# Side-chain edits in a minibinder against a bacterial protein tyrosine phosphatase

The site on this bacterial protein tyrosine phosphatase posed a problem of mixed chemistry. Built mostly from loops, it placed charged side chains and exposed backbone beside aromatic and aliphatic groups. A helical binder had to cover the nonpolar surface while compensating polar groups for the water it displaced.

Target sequence: MYPYTIHLPDLKTEKITLGNKCRLKNFYRIGDGVYRSDQPSAACFRELEKFGMREILNLRCYHTDTKEAQGTSLILHHLPTRATLLRLDDLVTAMQIIRDRKGPLLFHCWHGSDRTGAVAAMYRMVFQHVPKQHAIDEMVEGIFGFHMIFDNIIDTIDEADIEHIRQELF

Starting minibinder, 82 residues: HFEEVISSPRFQEEARQILARLMKRAAPQIDRFGKWLTAKAKREGMSEERAQAIFASQVGHLMPEVGEEFKADAHKLYLRLR

Predicted complex (target, then binder):
Amino acid sequence: MYPYTIHLPDLKTEKITLGNKCRLKNFYRIGDGVYRSDQPSAACFRELEKFGMREILNLRCYHTDTKEAQGTSLILHHLPTRATLLRLDDLVTAMQIIRDRKGPLLFHCWHGSDRTGAVAAMYRMVFQHVPKQHAIDEMVEGIFGFHMIFDNIIDTIDEADIEHIRQELF
Amino acid sequence: HFEEVISSPRFQEEARQILARLMKRAAPQIDRFGKWLTAKAKREGMSEERAQAIFASQVGHLMPEVGEEFKADAHKLYLRLR
């Protein structure tokens, strides 16, 4: 169990608004061409394409974006994950997809908080060299609404050997 | 044909086993969260009513995930047994 948090300085994050046609919650840019959000609607996928998004990484286990993204040229990746049993292999796969992207990429789950927060924490550590304690603090205590009942996610990230993962990716 | 598989004793027994496994995994998460929330409520002087509302809300986020896992695992079971 994560017993308490240390309040650390906020990491570089930009809130993005797509206008009235799309009320995408939890939508932020967290790196060059790397974005996070909650579940986009069909209208939101169209607005994301106009915004310049190229790729979507859907982390939901039982939902694909195929119907919602109809009529767009977005590249759709589906990496089924479970918030209750989020594995390190899932996070490494997400890092591979981000590494291999051909343009701006958005990753999302249902609320954009727990599974999305885990991928964001891993991205911070692997790509931006953020210390693990700072990445976990952002995930848990940041502005994204992490649900502490999924504390298994914290354990998965805390146990990860980030330097080994970087060596395997690059 | 679908009804024959899902009504079969083998399907029903294995589906019960799936649910039991999922609940066995969820129970410690609920318990750990309850203990964490209890400690947090004492530290912050949180009312019992507010603590109970937070507990219910977070369990409410967990249980749909368990339900989706069950649906996926039961579907795989159906495909194996059809």

All structures and binding outcomes described here were computed, and none was measured. The starting design faced the target with its second and third helices. Each candidate was made from the best design so far, the incumbent, and ranked against it.

## Candidate 1

Arg32Tyr + His61Ser was predicted to bind far more weakly than the start. Binder Arg32 had formed a salt bridge with target Asp151, while His61 had rested against target His111 and hydrogen-bonded to His147. No reliable pose emerged, so the missing charge and ring were only plausible causes.

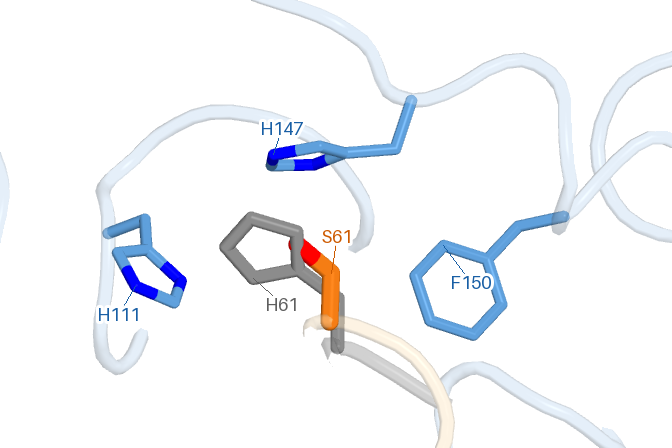
His61Ser is shown near target His111, His147 and Phe150, with the old side chain gray, the new one orange and target residues blue. Each close-up shows one of several predicted models, with close polar atoms joined by dashes; the description keeps to bonds found in a majority of the models.

## Candidate 2

Arg25Tyr + Glu68Val + Asp73Tyr underperformed in silico. Tyr25 still met target Leu85 and removed a positive charge near target Arg82, and Val68 stayed against target Tyr62. Tyr73, however, only grazed Arg82, where the aspartate had formed a salt bridge. That loss may have outweighed any relief from repulsion.

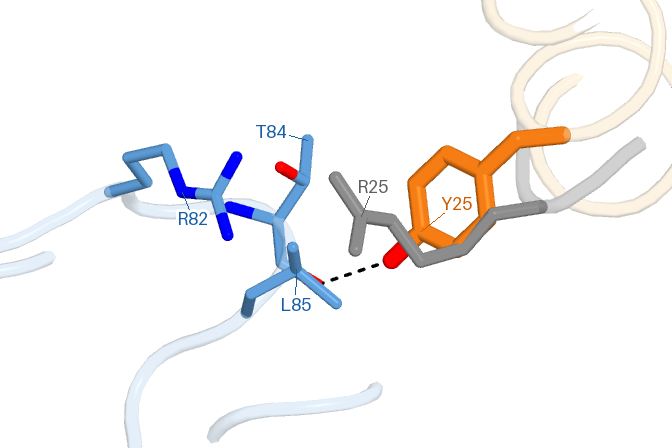
Arg25Tyr is shown beside target Arg82, Thr84 and Leu85.

## Candidate 3

Gln29Phe + Leu62Lys + Glu68Tyr gave a large predicted loss, and its placement was uncertain. Phenylalanine could not reproduce the hydrogen bonds from Gln29 to target Asn152 and the Ile149 backbone. Lysine put a charge where Leu62 had nestled among target Thr84, Ile149 and Phe150, probably a costly place to bury one.

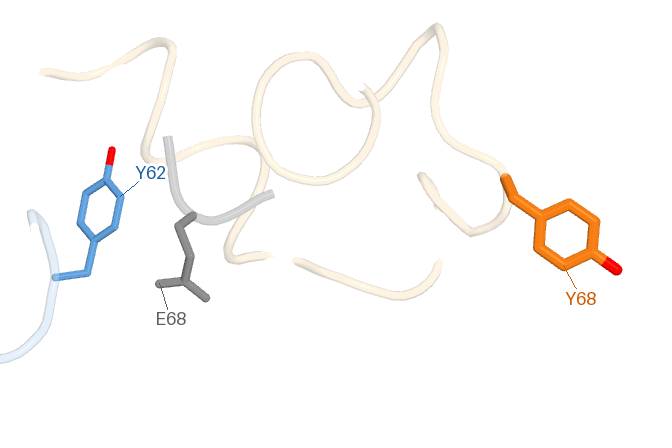
Glu68Tyr is overlaid on the incumbent's pose beside target Tyr62.

## Candidate 4

Gln58Arg + Glu65Ile + Glu69Ala was predicted to diminish binding sharply. Gln58 had hydrogen-bonded to the target backbone at Met148 and Ile149, Glu65 had paired with target Arg115, and Glu69 had hydrogen-bonded to target Thr84. No dependable complex was obtained, but removing acids while adding arginine plausibly suited this arginine-rich site poorly.

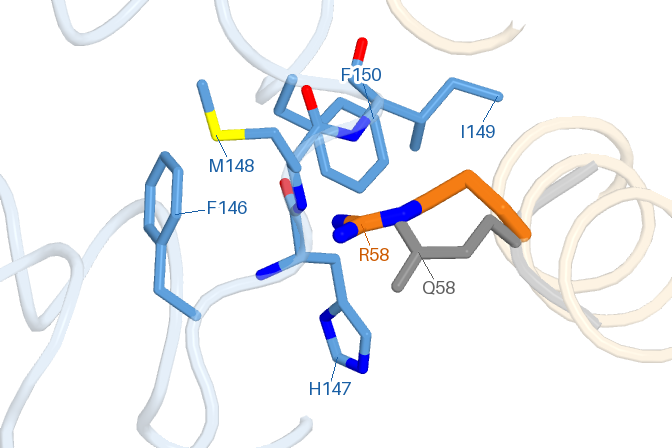
Gln58Arg is overlaid on the incumbent's pose near target His147, Met148 and Ile149.

## Candidate 5

Gln29Thr + Arg32Ser + Ala72Val underperformed heavily in silico and had no trustworthy pose. The shorter side chains on helix 2 probably could not reach target Asn152 and Asp151 as Gln29 and Arg32 had. Valine also added bulk where Ala72 had touched target Tyr62.

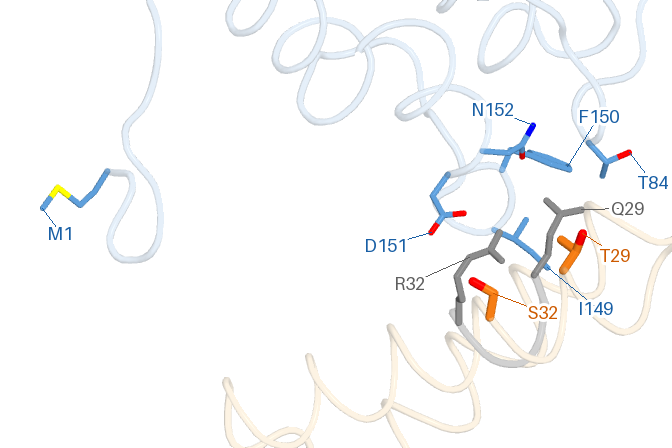
Gln29Thr + Arg32Ser is shown with target Ile149, Asp151 and Asn152.

## Candidate 6

Gln29Leu + Gln58Asn + Lys71Met was predicted to bind far more tightly and became the incumbent. Leu29 exchanged the glutamine's hydrogen bonds for packing against target Thr84 and Asn152. Asn58, one methylene shorter than glutamine, preserved the bonds to the target's Met148 and Ile149 backbone. Met71 reached target Tyr62, whereas lysine had lacked a steady partner. Added nonpolar contact around a retained polar anchor could explain the gain, although no edit was tested alone.

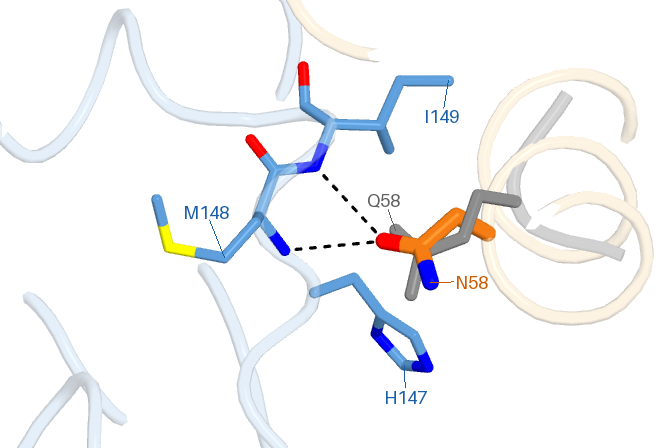
Gln58Asn is shown against target His147, Met148 and Ile149.

## Candidate 7

Phe33Arg + Glu65Trp + Val66Tyr produced a large predicted loss against the new incumbent. Arg33 gained a salt bridge with target Asp151, but Trp65 gave up the one with target Arg115 and spread onto His111 and His147. Tyr66 found no stable partner. Binder Trp36 lost its packing on target Met148, and Asn58 its bond to that residue's backbone, suggesting that the edits disturbed the fit along this loop.

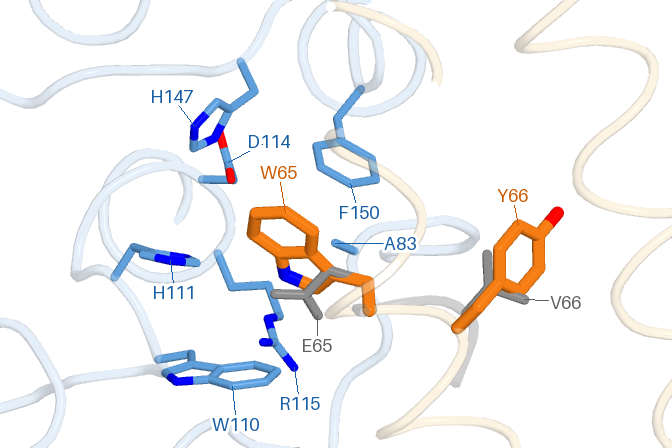
Glu65Trp + Val66Tyr is shown among target Ala83, His111, Arg115, His147 and Phe150.

## Candidate 8

Leu29Trp + Glu68Trp + Glu69Tyr was predicted to bind much more weakly. In the incumbent, Glu68 formed salt bridges with target Arg60 and Arg115, and Glu69 hydrogen-bonded to target Thr84, which Leu29 also touched. The aromatic replacements removed both charges and may have crowded the interface, though the candidate could not be placed reliably.

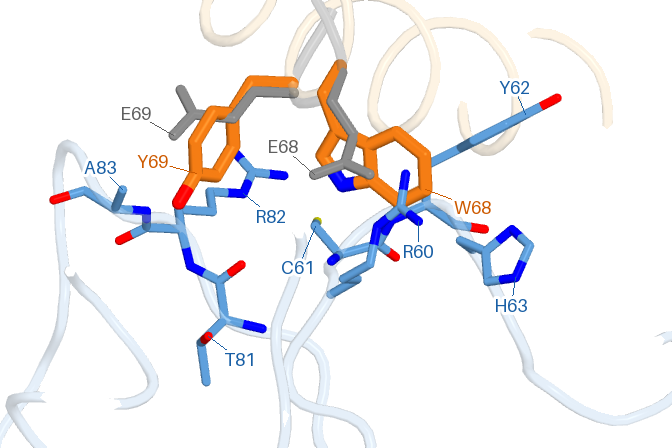
Glu68Trp + Glu69Tyr is overlaid on the incumbent's pose near target Arg60, Tyr62 and Arg82.

## Candidate 9

Glu68Pro + Lys76Arg was predicted to diminish binding greatly. Pro68 retained contact with target Tyr62 but lost the salt bridges to Arg60 and Arg115; lacking a backbone NH, it may also have strained helix 3. Arg76 made no lasting contact, and binder Glu69 traded its hydrogen bond to target Thr84 for a salt bridge with Arg82.

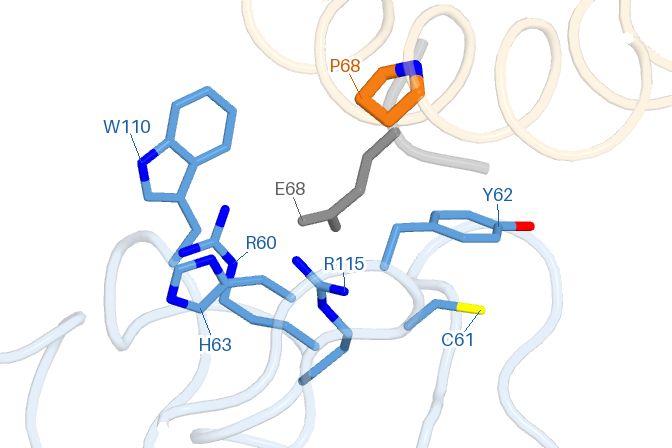
Glu68Pro is shown with target Arg60, Tyr62, Trp110 and Arg115.

## Candidate 10

With His61Gln + Glu69His, the predicted loss was large. Gln61 hydrogen-bonded to target His111 in place of His147, and His69 to target Arg82 in place of Thr84. Binder Arg25 also lost its hold on Thr84, and Leu62 left target Phe150. The new bonds apparently did not compensate.

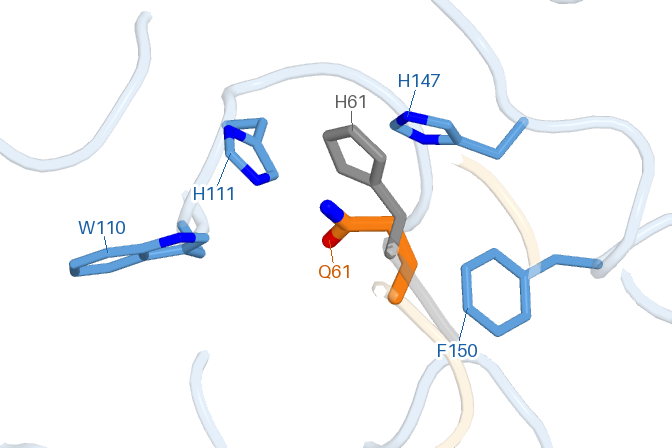
His61Gln is shown near target His111, His147 and Phe150.

## Candidate 11

Asn58Val + Glu65Tyr + Glu69Leu underperformed by a wide margin in silico, with no well-defined pose. Valine lacked the amide that had engaged the target's Met148 and Ile149 backbone, and the other edits removed the acids facing target Arg115 and Thr84. Any of these could have contributed.

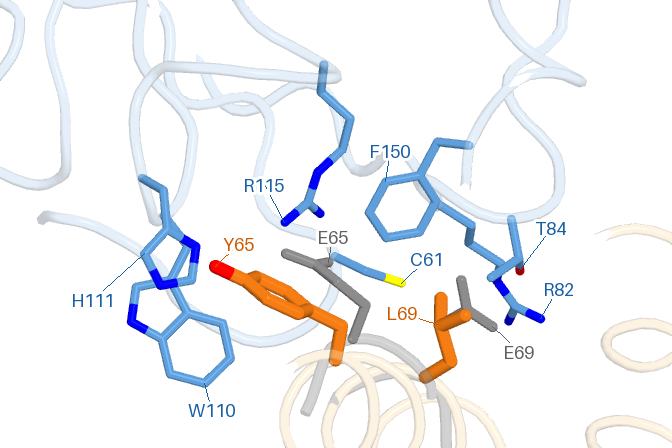
Glu65Tyr + Glu69Leu is overlaid on the incumbent's pose near target Arg82, Thr84, Arg115 and Phe150.

## Candidate 12

Arg32Glu + Glu69Met was predicted to bind far more weakly. Charge reversal probably turned attraction to target Asp151 into repulsion, while methionine was a poor substitute for the carboxylate bonded to target Thr84. No reliable structure was available to check either explanation.

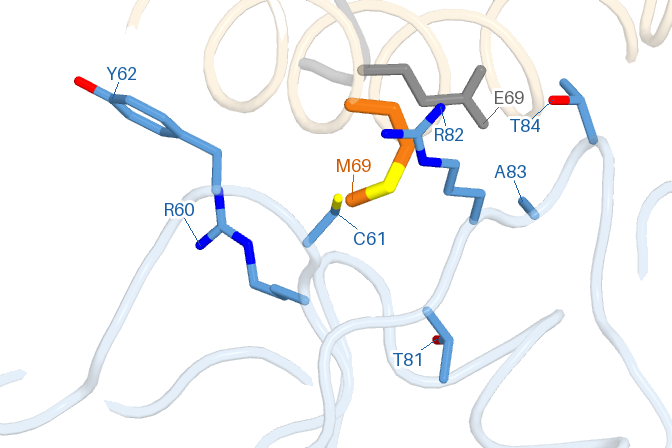
Glu69Met is overlaid on the incumbent's pose beside target Arg82, Ala83 and Thr84.

## Candidate 13

Ile30Leu + Phe33Ile + Pro64Gln was predicted to boost binding, and all three edits passed into the incumbent. Leu30 remained at the fringe of target Ile149, and Ile33 covered target Met148 and Ile149 as phenylalanine had. Gln64 kept contact with target Trp110 and added a hydrogen bond to His111. That bond and the removal of a proline from helix 3 were plausible contributors, but neither was isolated.

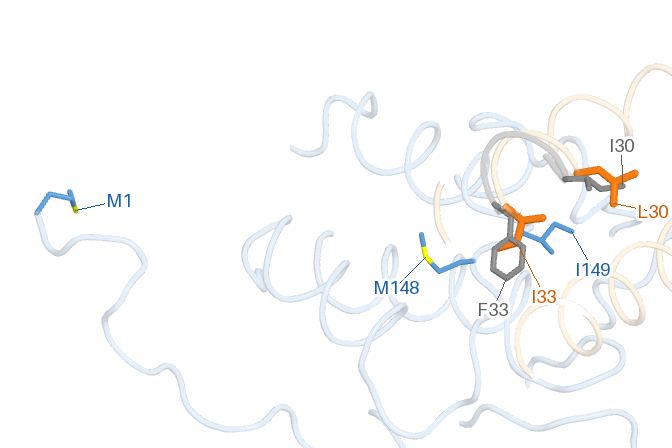
Ile30Leu + Phe33Ile is shown with target Met1, Met148 and Ile149.

## Candidate 14

Ile33Phe + Glu65Ala outperformed the incumbent in silico and replaced it. The restored Phe33 again lay against target Met148 and Ile149. Ala65 surrendered the salt bridge to target Arg115 and the bond to the Ala83 backbone, but still touched Phe150. Binder Glu69 now hydrogen-bonded to the target backbone at Ala83 and Thr84, suggesting that a small, neutral neighbor one turn away let it settle into that loop.

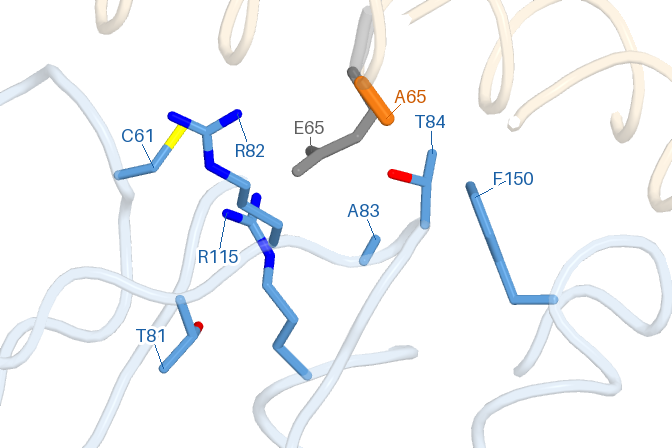
Glu65Ala is shown among target Ala83, Thr84, Arg115 and Phe150.

## Candidate 15

Asn58Phe + His61Leu + Ala72Met brought a large predicted loss and left the binding mode unresolved. The first two edits removed side-chain hydrogen bonding to the target loop from His147 to Ile149, which hydrophobic bulk presumably could not replace. Methionine also needed more room beside target Cys61 and Tyr62.

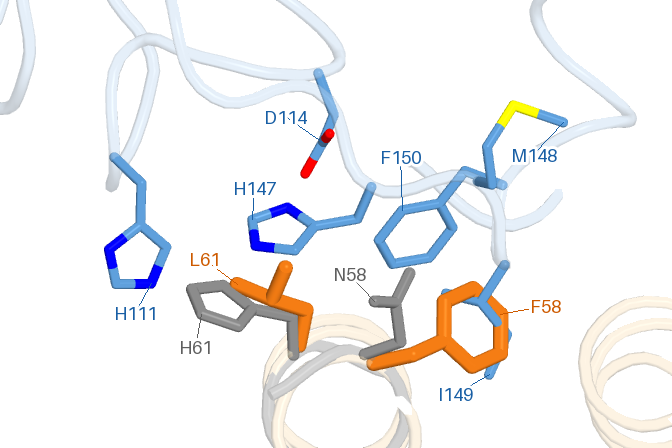
Asn58Phe + His61Leu is overlaid on the incumbent's pose near target His111, His147, Met148 and Ile149.

## Candidate 16

Arg32His + Ala72Tyr + Asp73Ile was predicted to bind more weakly. His32 and Ile73 lost the salt bridges to target Asp151 and Arg82, respectively. Tyr72 extended its packing to target Pro80, but binder Glu69 lost its backbone bonds to target Ala83 and Thr84. The extra packing seemed insufficient to offset these polar losses.

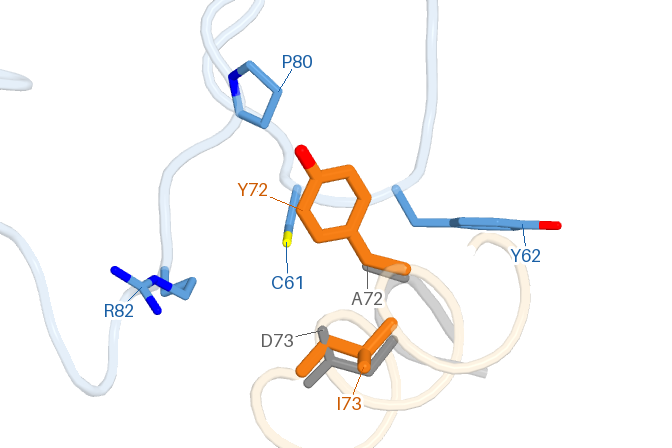
Ala72Tyr + Asp73Ile is shown with target Cys61, Tyr62, Pro80 and Arg82.

## Candidate 17

Trp36Tyr + Asn58Gln + His61Tyr left predicted binding essentially unchanged, and the incumbent stayed. Tyr36 still met target Met148, and Gln58 kept the amide's backbone bonds. Tyr61 lay against target His111 and His147 without the histidine's hydrogen bond, suggesting that ring packing mattered more there than that bond.

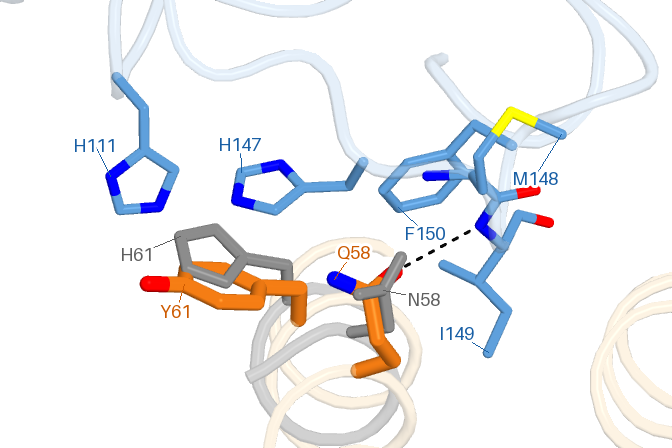
Asn58Gln + His61Tyr is shown beside target His111, His147, Met148 and Ile149.

## Candidate 18

His61Gln + Gln64Tyr + Asp73His was predicted to diminish binding. Gln61 hydrogen-bonded to target His111, while Tyr64 switched from that partner to target Arg60. His73 did not maintain the aspartate's pairing with target Arg82, and binder Glu69 again lost its bonds to the target's Ala83 and Thr84 backbone. A looser hold on that loop was one possible cause.

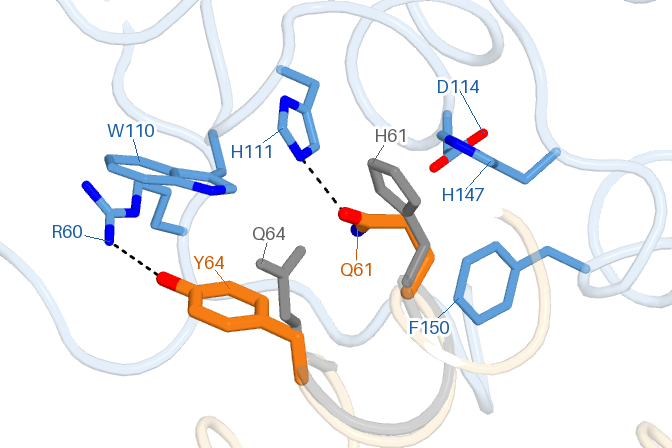
His61Gln + Gln64Tyr is shown with target Arg60, Trp110, His111 and His147.

## What the predictions favored

Candidate 14 ranked best overall and was predicted to bind far more tightly than the start. It carried Gln29Leu + Ile30Leu + Gln58Asn + Pro64Gln + Glu65Ala + Lys71Met.

Final sequence: HFEEVISSPRFQEEARQILARLMKRAAPLLDRFGKWLTAKAKREGMSEERAQAIFASNVGHLMQAVGEEFMADAHKLYLRLR

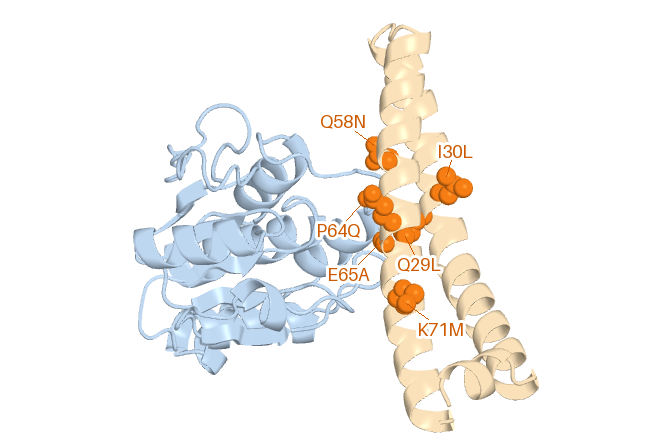
The final complex is shown with the target pale blue, the binder pale orange and side chains that differ from the start as orange spheres.

Because edits always came in groups, preferences at single positions remained inferences. The predictions favored a binder with well-placed charges: Arg32 facing target Asp151, Glu68 facing target Arg60 and Arg115, and Asp73 facing target Arg82. They also favored Glu69 for bonding to target Ala83 and Thr84, and an amide at binder position 58, either asparagine or glutamine, for the target's Met148 and Ile149 backbone.

Around these anchors, the preferred binder had leucine at 29, phenylalanine or isoleucine at 33, and aromatic rings at 36 and 61. Its Leu62 covered target Ile149, Gln64 bonded to target His111, Ala65 met target Phe150, and Met71 and Ala72 lay against target Tyr62.

The predictions disfavored candidates that removed the anchors, put positive charge at binder positions 33 or 62, introduced proline at 68, or placed large aromatics at 29 or 65. Added hydrophobic contact accompanied a predicted gain only when the polar anchors stayed in place.